Scientist: Let's start with the surface the binder covers. It has two parts: a strand near the start of the target, whose backbone can pair with a strand from the binder, and a helix further along with greasy patches and charged residues side by side. The target is a KEOPS complex subunit from the Asgard group, and the chain may be one domain of it. The binder is a 74-residue minibinder. Here are the two chains we begin with.

Target sequence: MMELKIHLEFANADTAKRILQSIGPDNEPLPIGLSIDSQQTETSLQFSIDCARGIDSLRHTFEDLMGAIDLSLRTTQRLDSQKA

Starting binder, the first incumbent: SDEELERFRKFRRLLSRILDILEENGFDFEDVHLEVYYNPDGDPVRVRIDFPGNQIFKVSSEEGLEKFKKALKQ

Colleague: On the target, the strand side runs from M2 to E9 and the helix side from I55 to Q77. The binder lays its first helix along the target's helix and pairs its first strand with the target's strand. Structures and outcomes here are all computed: each effect is an interface score from a structure prediction model, and no experiment has confirmed any of them.

Scientist: The first round makes four substitutions: S to A at position 1, L to M at position 22, L to K at position 34 and Y to F at position 37. In the binder, S1 only grazes the target's Q77, and L22, late in the helix, packs on I55. In the strand, L34 pairs through its backbone with E3 and K5 and rests on L4, while Y37 packs on H7. Is this variant worse at binding than the incumbent?

Colleague: Yes, it is predicted to be worse, so the incumbent stays. M22 has no steady contact, and K34 merely brushes E3 and K5. F37 still packs on H7, and A1 grazes D80. A likely factor is that a charged lysine suits greasy L4 less well than leucine does, but the four changes can't be separated.

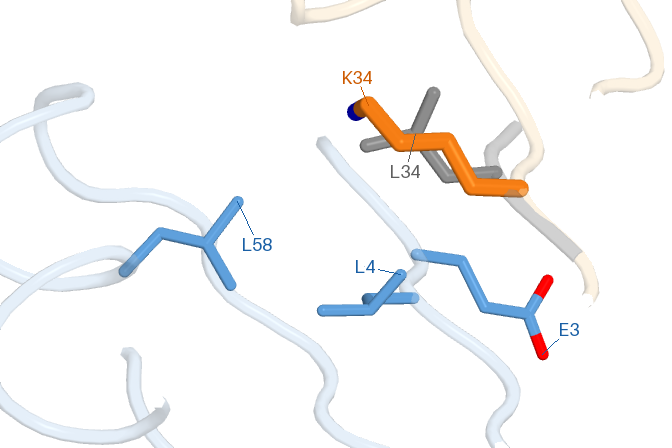
Close-up of L to K at position 34 with target residues E3, L4 and L58; the old side chain is gray, the new one orange and the target's residues blue. The close-ups each come from a single predicted structure, whose polar contacts are dashed; a bond that most other predictions lack is treated as absent in the text.

Scientist: Next come F to Y at position 11 and L to R at position 34. F11, mid-helix in the binder, packs on the target's I6, L8 and M66. L34 has the strand pairing and the L4 contact we just described. Which describes the variant better, a stronger binder than the incumbent or a weaker one?

Colleague: A weaker one, by prediction; the incumbent is unchanged. Y11 keeps I6 and L8 but loses M66. R34 touches M2, E3, L4 and K5 only lightly, and the steady backbone pairing is gone. Arginine's charge probably fits poorly against L4, though the tyrosine may contribute too.

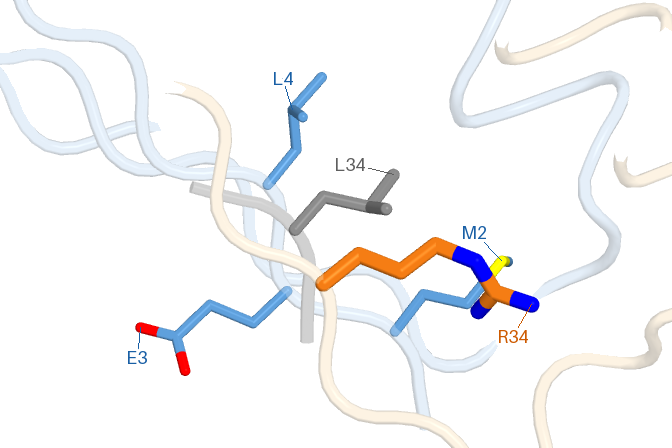
Close-up of L to R at position 34, with target residues M2, E3 and L4.

Scientist: This round pairs L to F at position 19 with E to Q at position 35. L19, towards the end of the binder's helix, packs on I55 and R59 and makes a backbone hydrogen bond to R59. E35, in the strand, hydrogen-bonds to H7 and packs on it. Tighter, looser or the same?

Colleague: About the same, as modelled, so the incumbent stays. F19 spreads over I55, L58, R59 and F62, while Q35 loses H7 and only brushes K5. The larger aromatic ring's extra contact may be offset by losses elsewhere, but the pair doesn't show which change does what.

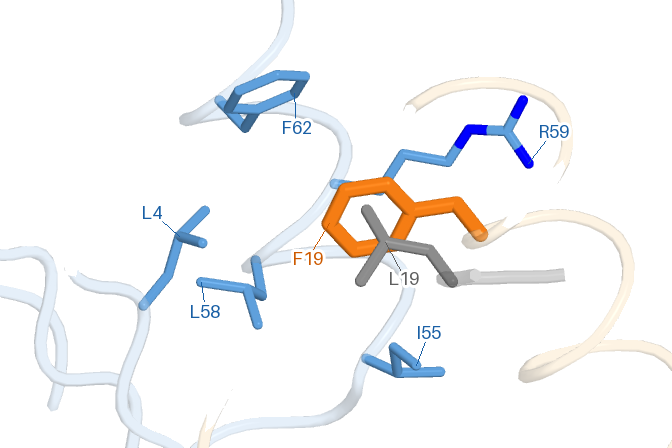
Close-up of L to F at position 19, with target residues L4, I55, L58, R59 and F62.

Scientist: Now a single substitution, L to K at position 22, where the binder's leucine packs on I55. Does it weaken or strengthen the binder's grip on the target?

Colleague: It is predicted to weaken it, and the incumbent holds. K22 finds no steady contact. Nearby, L19 loses its packing on I55 and R59, and L15 loses L4. The likely reason is that a charged side chain is a poor partner for greasy I55.

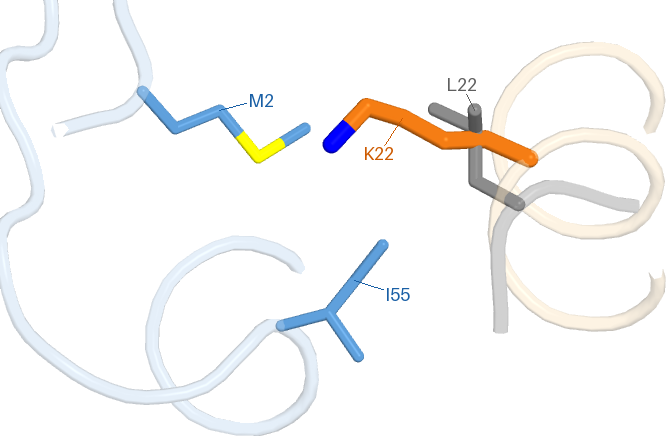
Close-up of L to K at position 22, with target residues M2 and I55.

Scientist: Four helix positions change together here: E to L at position 4, F to W at position 8, R to F at position 12 and E to F at position 23. E4 lightly touches F10, A11 and L73. F8 packs on M66, I69, D70 and L73. R12 forms salt bridges with E63 and D70 and packs on M66. E23 packs on I55 and forms a salt bridge with R59, but sits close to the like charge of D56. Does the variant show enhanced affinity over the incumbent?

Colleague: No, its predicted affinity is diminished, and the incumbent stays. W8 keeps all of F8's contacts, adds the target's L8, and hydrogen-bonds to the backbone of M66. F12 packs on F62, E63 and M66, F23 keeps I55, and L4 only grazes Q77. Neither phenylalanine can form a salt bridge, which may outweigh the added greasy contact.

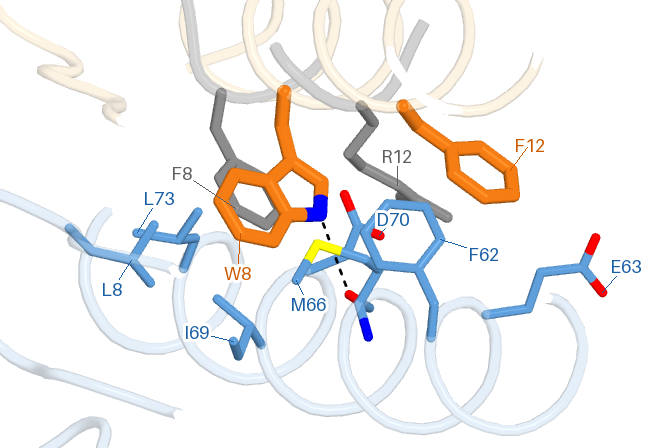
Close-up of F to W at position 8 and R to F at position 12, with target residues L8, F62, E63, M66, I69, D70 and L73.

Scientist: The next round is P to S at position 40, alone. P40 sits in the loop just after the binder's strand and packs on E9 and F10. Would you expect this to destabilise the complex?

Colleague: No, the complex is predicted to be more stable, and this variant becomes the incumbent. S40 pairs through its backbone with E9, its side chain hydrogen-bonds to the backbone of E9 and A11, and it still packs on F10. N39 now packs on E9 as well. Serine's polar side chain can hydrogen-bond where proline's cannot, which probably helps.

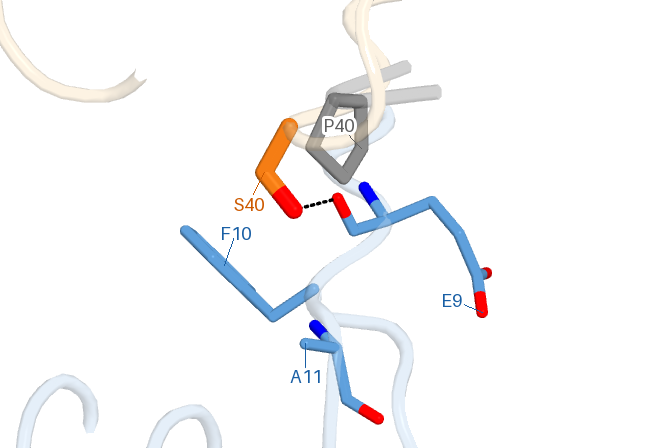
Close-up of P to S at position 40, with target residues E9, F10 and A11.

Scientist: With S40 in place, we try F to L at position 11 and E to V at position 30. F11 now packs on the target's L8 and M66, and E30, in the loop before the strand, only skims M1 and M2. Is the variant worse at binding than the incumbent?

Colleague: Yes, worse by prediction, so the S40 design remains the incumbent. L11 has just a faint contact with the target's L8, and V30 skims the same two methionines as before. E35 also loses its hydrogen bond to H7. Leucine is smaller than phenylalanine and may fill this spot less well, though E30 changed too.

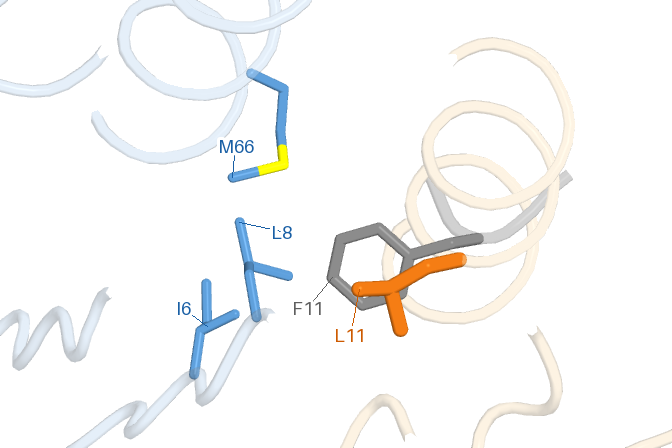
Close-up of F to L at position 11, with target residues I6, L8 and M66.

Scientist: Position 19 returns, this time alone: L to D. The leucine packs on I55 and R59. Is the variant better described as a stronger binder than the incumbent, or a weaker one?

Colleague: A much weaker one, according to the prediction; the incumbent stays. The model can't place this variant on the target with any confidence, so there are no new contacts to read. Presumably aspartate's charge is unwelcome beside I55, and having the oppositely charged R59 nearby doesn't rescue it.

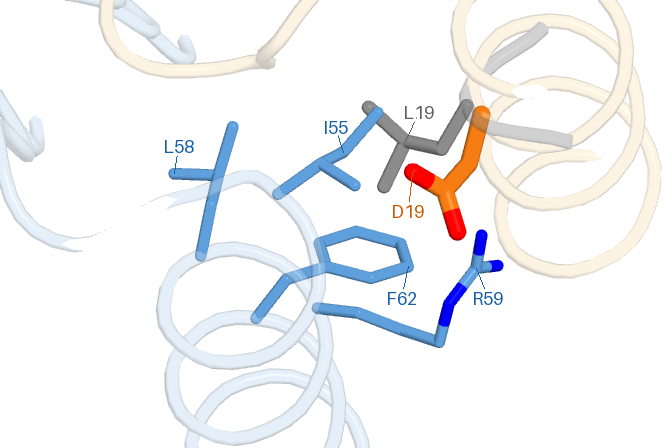
L to D at position 19, laid onto the earlier design's pose, with target residues I55, L58, R59 and F62.

Scientist: Two aromatic residues change next: F to L at position 8 and Y to F at position 38. F8 packs on M66, I69, D70 and L73. Y38, in the strand, pairs through its backbone with H7 and E9 and packs on the target's L8. Tighter, looser or the same?

Colleague: Looser, by prediction, with no change of incumbent. The binder's new L8 loses M66 but keeps the other three contacts. F38 still packs on the target's L8 and pairs with H7, but not with E9. S40 loses its backbone pairing with E9 too. Leucine's smaller size could explain the missing M66 contact, but the pair leaves open which change costs more.

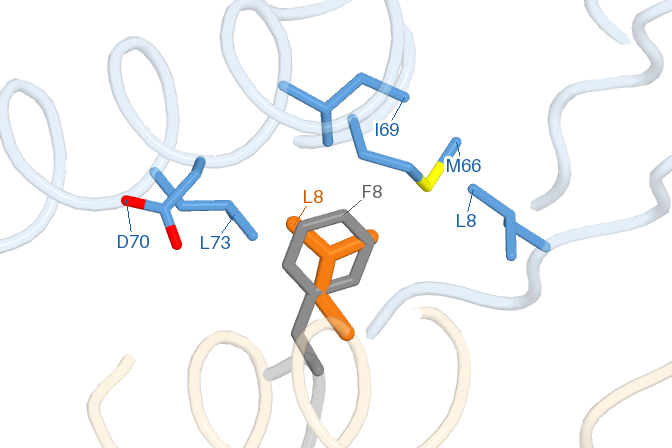
Close-up of F to L at position 8, with target residues L8, M66, I69, D70 and L73.

Scientist: Now S to N at position 16 and V to A at position 36. S16, mid-helix, only grazes R59, F62 and E63. V36, in the strand, pairs through its backbone with K5 and H7. Does the variant weaken or strengthen the binder's grip?

Colleague: It strengthens it, in the model's estimate, and both substitutions carry forward into a new incumbent. N16 hydrogen-bonds to R59 and E63, and A36 keeps both backbone pairings. Asparagine's longer polar side chain probably suits that charged pair, but alanine's share in the gain is unknown.

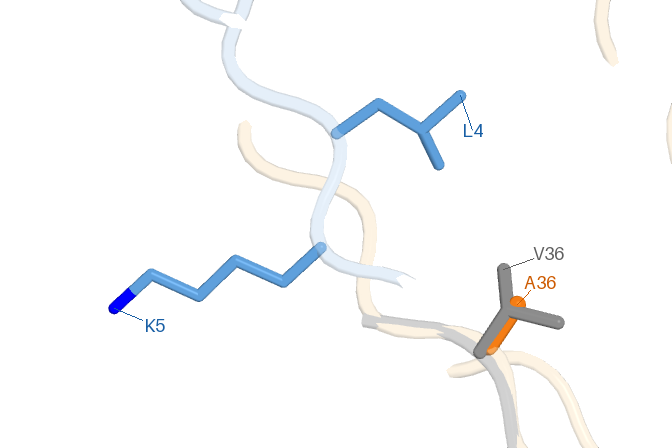
Close-up of V to A at position 36, with target residues L4 and K5.

Scientist: Four substitutions on that incumbent: F to L at position 8, L to F at position 15, E to K at position 23 and D to E at position 41. F8 has its four contacts on M66, I69, D70 and L73. L15 packs on L4 and F62. E23 packs on I55 and has a salt bridge with R59, with D56's like charge close by. D41, in the loop after the strand, touches nothing steadily. Does the variant show enhanced affinity over the incumbent?

Colleague: Yes, enhanced affinity is predicted, and all four carry forward into a new incumbent. The binder's L8 keeps only I69 and D70, while F15 holds L4 and F62. K23 stays on I55 and forms a salt bridge with D56, and E41 packs on A11. Turning a like charge beside D56 into an opposite one plausibly helps, but no single change can take the credit.

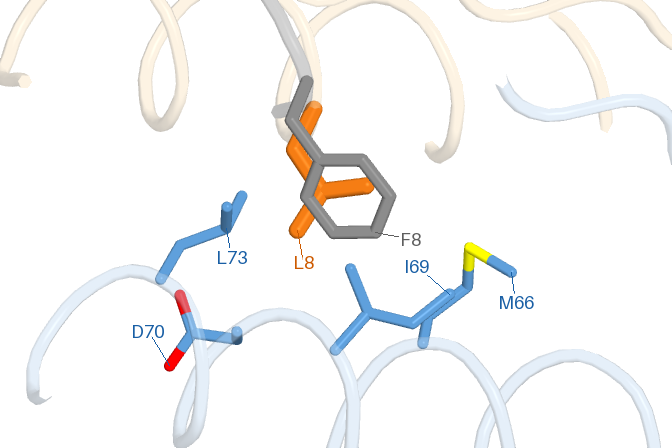
Close-up of F to L at position 8, with target residues M66, I69, D70 and L73.

Scientist: The next four are D to A at position 2, N to V at position 16, E to G at position 35 and E to I at position 41. D2, at the start of the helix, hydrogen-bonds to Q77. N16 bonds to R59 through both backbone and side chain, and to E63 through its side chain. E35 packs on K5, and E41 on A11. Would you expect this to destabilise the complex?

Colleague: Yes, the complex is predicted to be less stable, and the incumbent stays. V16 packs on R59, F62 and E63 but makes no hydrogen bonds there. A2 and G35 barely reach Q77 and K5, while I41 still packs on A11. Valine and alanine lack the polar groups they replace, a likely part of the loss.

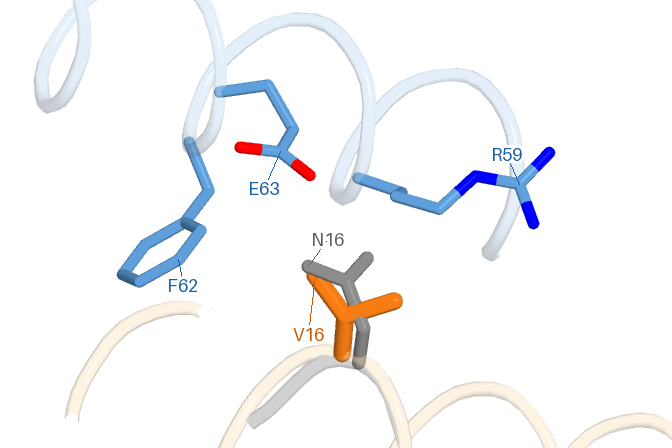
Close-up of N to V at position 16, with target residues R59, F62 and E63.

Scientist: This round combines S to H at position 1, R to Y at position 12, N to R at position 16 and A to D at position 36. S1 grazes Q77. R12 packs on F62 and M66 and forms a salt bridge with E63. N16 has its bonds to R59 and E63, and A36 its backbone pairing with K5 and H7. Is the variant worse at binding than the incumbent?

Colleague: Yes, far worse by prediction; the incumbent holds. H1 does pack on T76 and Q77. Y12 keeps F62 and M66 without the salt bridge, and R16 forms one with E63 but crowds the like charge of R59. D36 sits against I6 and loses H7, and Y38 loses its pairing with H7. A charge against greasy I6 may be part of the trouble, though the four can't be untangled.

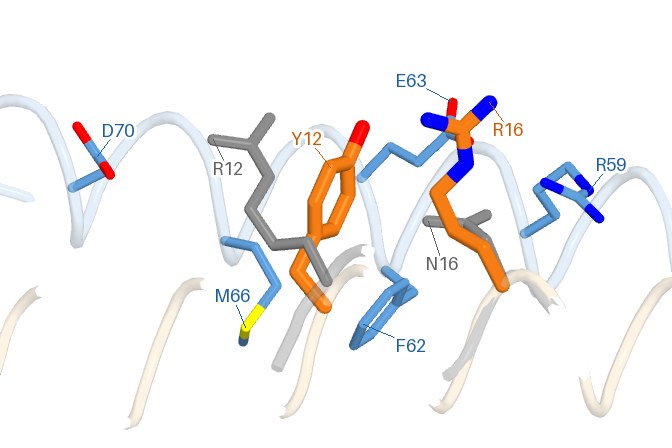
Close-up of R to Y at position 12 and N to R at position 16, with target residues R59, F62, E63, M66 and D70.

Scientist: Now S to T at position 1, D to Y at position 2, D to H at position 28 and F to N at position 29. S1 grazes Q77 and D2 hydrogen-bonds to it. In the loop before the strand, D28 pairs through its backbone with I55, hydrogen-bonds to that residue's backbone and packs on it. F29 pairs through its backbone with M1 and packs on R53 and G54. A stronger binder than the incumbent, or a weaker one?

Colleague: A weaker one is predicted, so the incumbent stays. T1 and Y2 only graze Q77. H28 keeps just the backbone pairing. N29 hydrogen-bonds to the backbone of A52 and packs on A52 and G54, but loses M1 and R53. Asparagine has less greasy surface to offer than phenylalanine, which may matter, but the group hides each share.

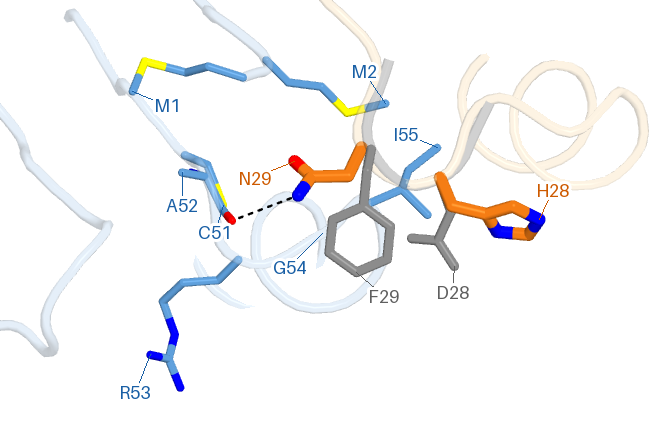
Close-up of D to H at position 28 and F to N at position 29, with target residues M1, M2, C51, A52, R53, G54 and I55.

Scientist: Four more: S to M at position 1, D to A at position 28, Y to F at position 38 and N to H at position 39. S1 and D28 are as just described. Y38 pairs through its backbone with H7 and E9 and packs on the target's L8 and F10, and N39 packs on E9. Tighter, looser or the same?

Colleague: Roughly the same, as predicted, and the incumbent is kept. The binder's M1 packs on Q77 and adds a backbone hydrogen bond to it. A28 keeps only its backbone pairing, F38 keeps every listed contact, and H39 stays on E9. Phenylalanine retains tyrosine's aromatic ring, which fits the unchanged packing. D2 loses its bond to Q77, so gains and losses may cancel.

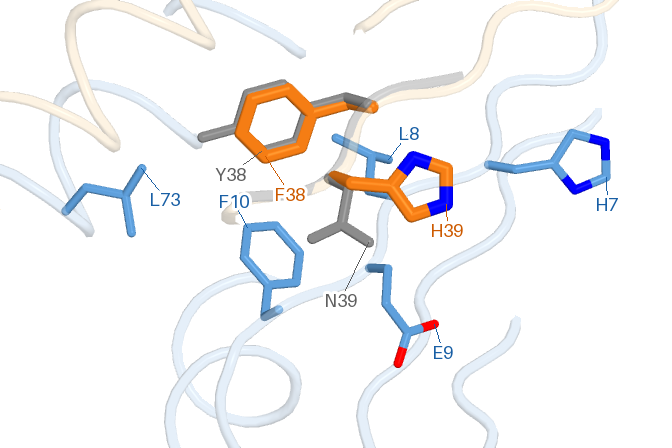
Close-up of Y to F at position 38 and N to H at position 39, with target residues H7, L8, E9, F10 and L73.

Scientist: A single substitution: D to P at position 31, in the loop just before the binder's strand. The aspartate's side chain hydrogen-bonds to the backbone of the target's M1. Does this weaken or strengthen the grip?

Colleague: Neither; the predicted grip is essentially unchanged, and so is the incumbent. P31 only skims M1, D28 loses its side-chain bond to I55's backbone, and F29 loses its pairing with M1. The contacts alone don't explain why those losses carry so little cost.

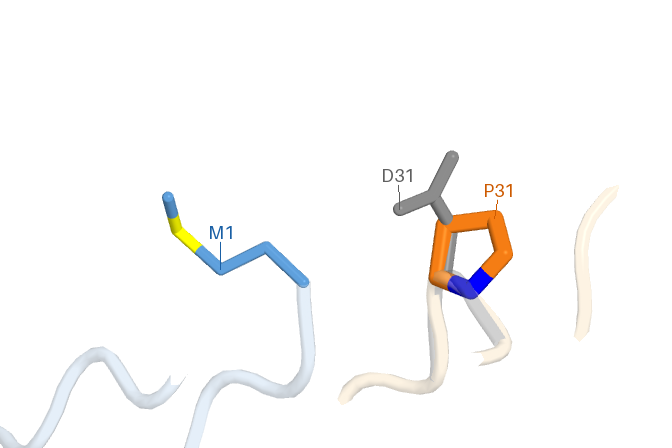
Close-up of D to P at position 31, with target residue M1.

Scientist: Back to position 22 with L to A, alone. The leucine packs on I55. Does the variant show enhanced affinity over the incumbent?

Colleague: No, its predicted affinity is greatly diminished, and the incumbent stays. A22 hardly reaches I55, and D28 loses all its contacts with that residue. L5, R9 and R12 gain contacts with D70, without making up the difference. Alanine is probably too small to cover I55.

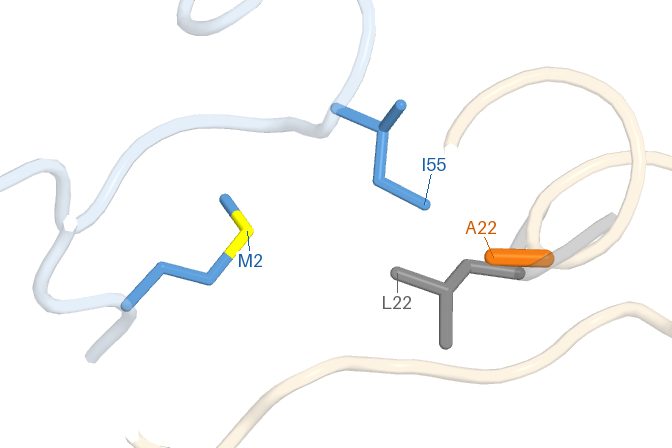
Close-up of L to A at position 22, with target residues M2 and I55.

Scientist: And P to D at position 44, alone, in the loop beyond the strand. The proline has no steady contact with the target. Would you expect this to destabilise the complex?

Colleague: No, the predicted stability stays about the same, and the incumbent is kept. D44 has no steady contact either, which fits the lack of effect.

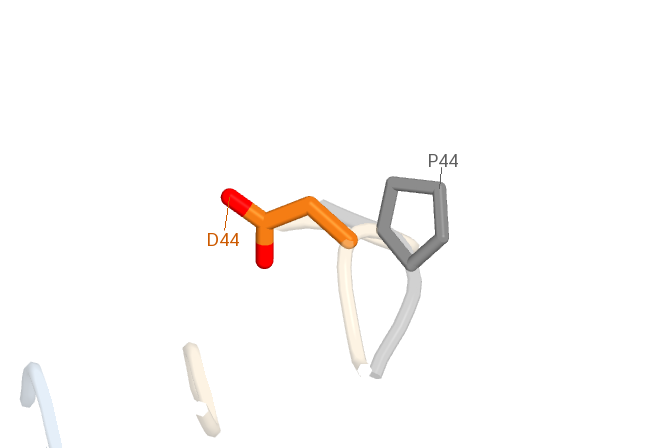
Close-up of P to D at position 44, with no target residue close enough to be drawn.

Scientist: So which design stands at the end?

Colleague: The one carrying S40, N16, A36, L8, F15, K23 and E41. It is predicted to bind far better than the starting design.

Final binder: SDEELERLRKFRRLFNRILDILKENGFDFEDVHLEAYYNSEGDPVRVRIDFPGNQIFKVSSEEGLEKFKKALKQ

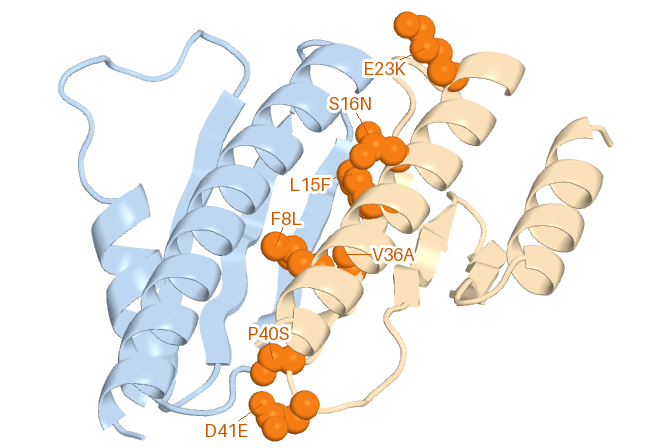
The whole final complex, with the target in pale blue, the binder in pale orange, and the side chains that differ from the start as orange spheres.

Scientist: What does this target want from a binder?

Colleague: The predictions favor a greasy helix face first. Position 22 wants leucine against I55: lysine and alanine each lose ground alone, and methionine sits in a losing group. Position 19 wants a greasy side chain; aspartate alone is very costly, while phenylalanine is tolerated in a neutral pair. Phenylalanine looks best at position 11, though tyrosine and leucine were tried only alongside other changes. Position 15 accepts leucine or phenylalanine. Position 8 is unsettled, since leucine appears in both a losing pair and a winning group.

Scientist: And the polar positions?

Colleague: Match the target's charges. Arginine at position 12 pairs with E63, asparagine at position 16 bonds to R59 and E63, and lysine at position 23 faces D56. Their replacements at 12 and 16 all came in losing groups, so the evidence is suggestive. In the strand, keep the backbone pairing, with leucine at position 34 over L4 and a small residue at position 36. Serine at position 40 is the clearest gain, because it was tested alone. Positions 31 and 44 tolerate the single changes tried. Above all, avoid putting a charge against I55 or L4, or shrinking the leucine at position 22.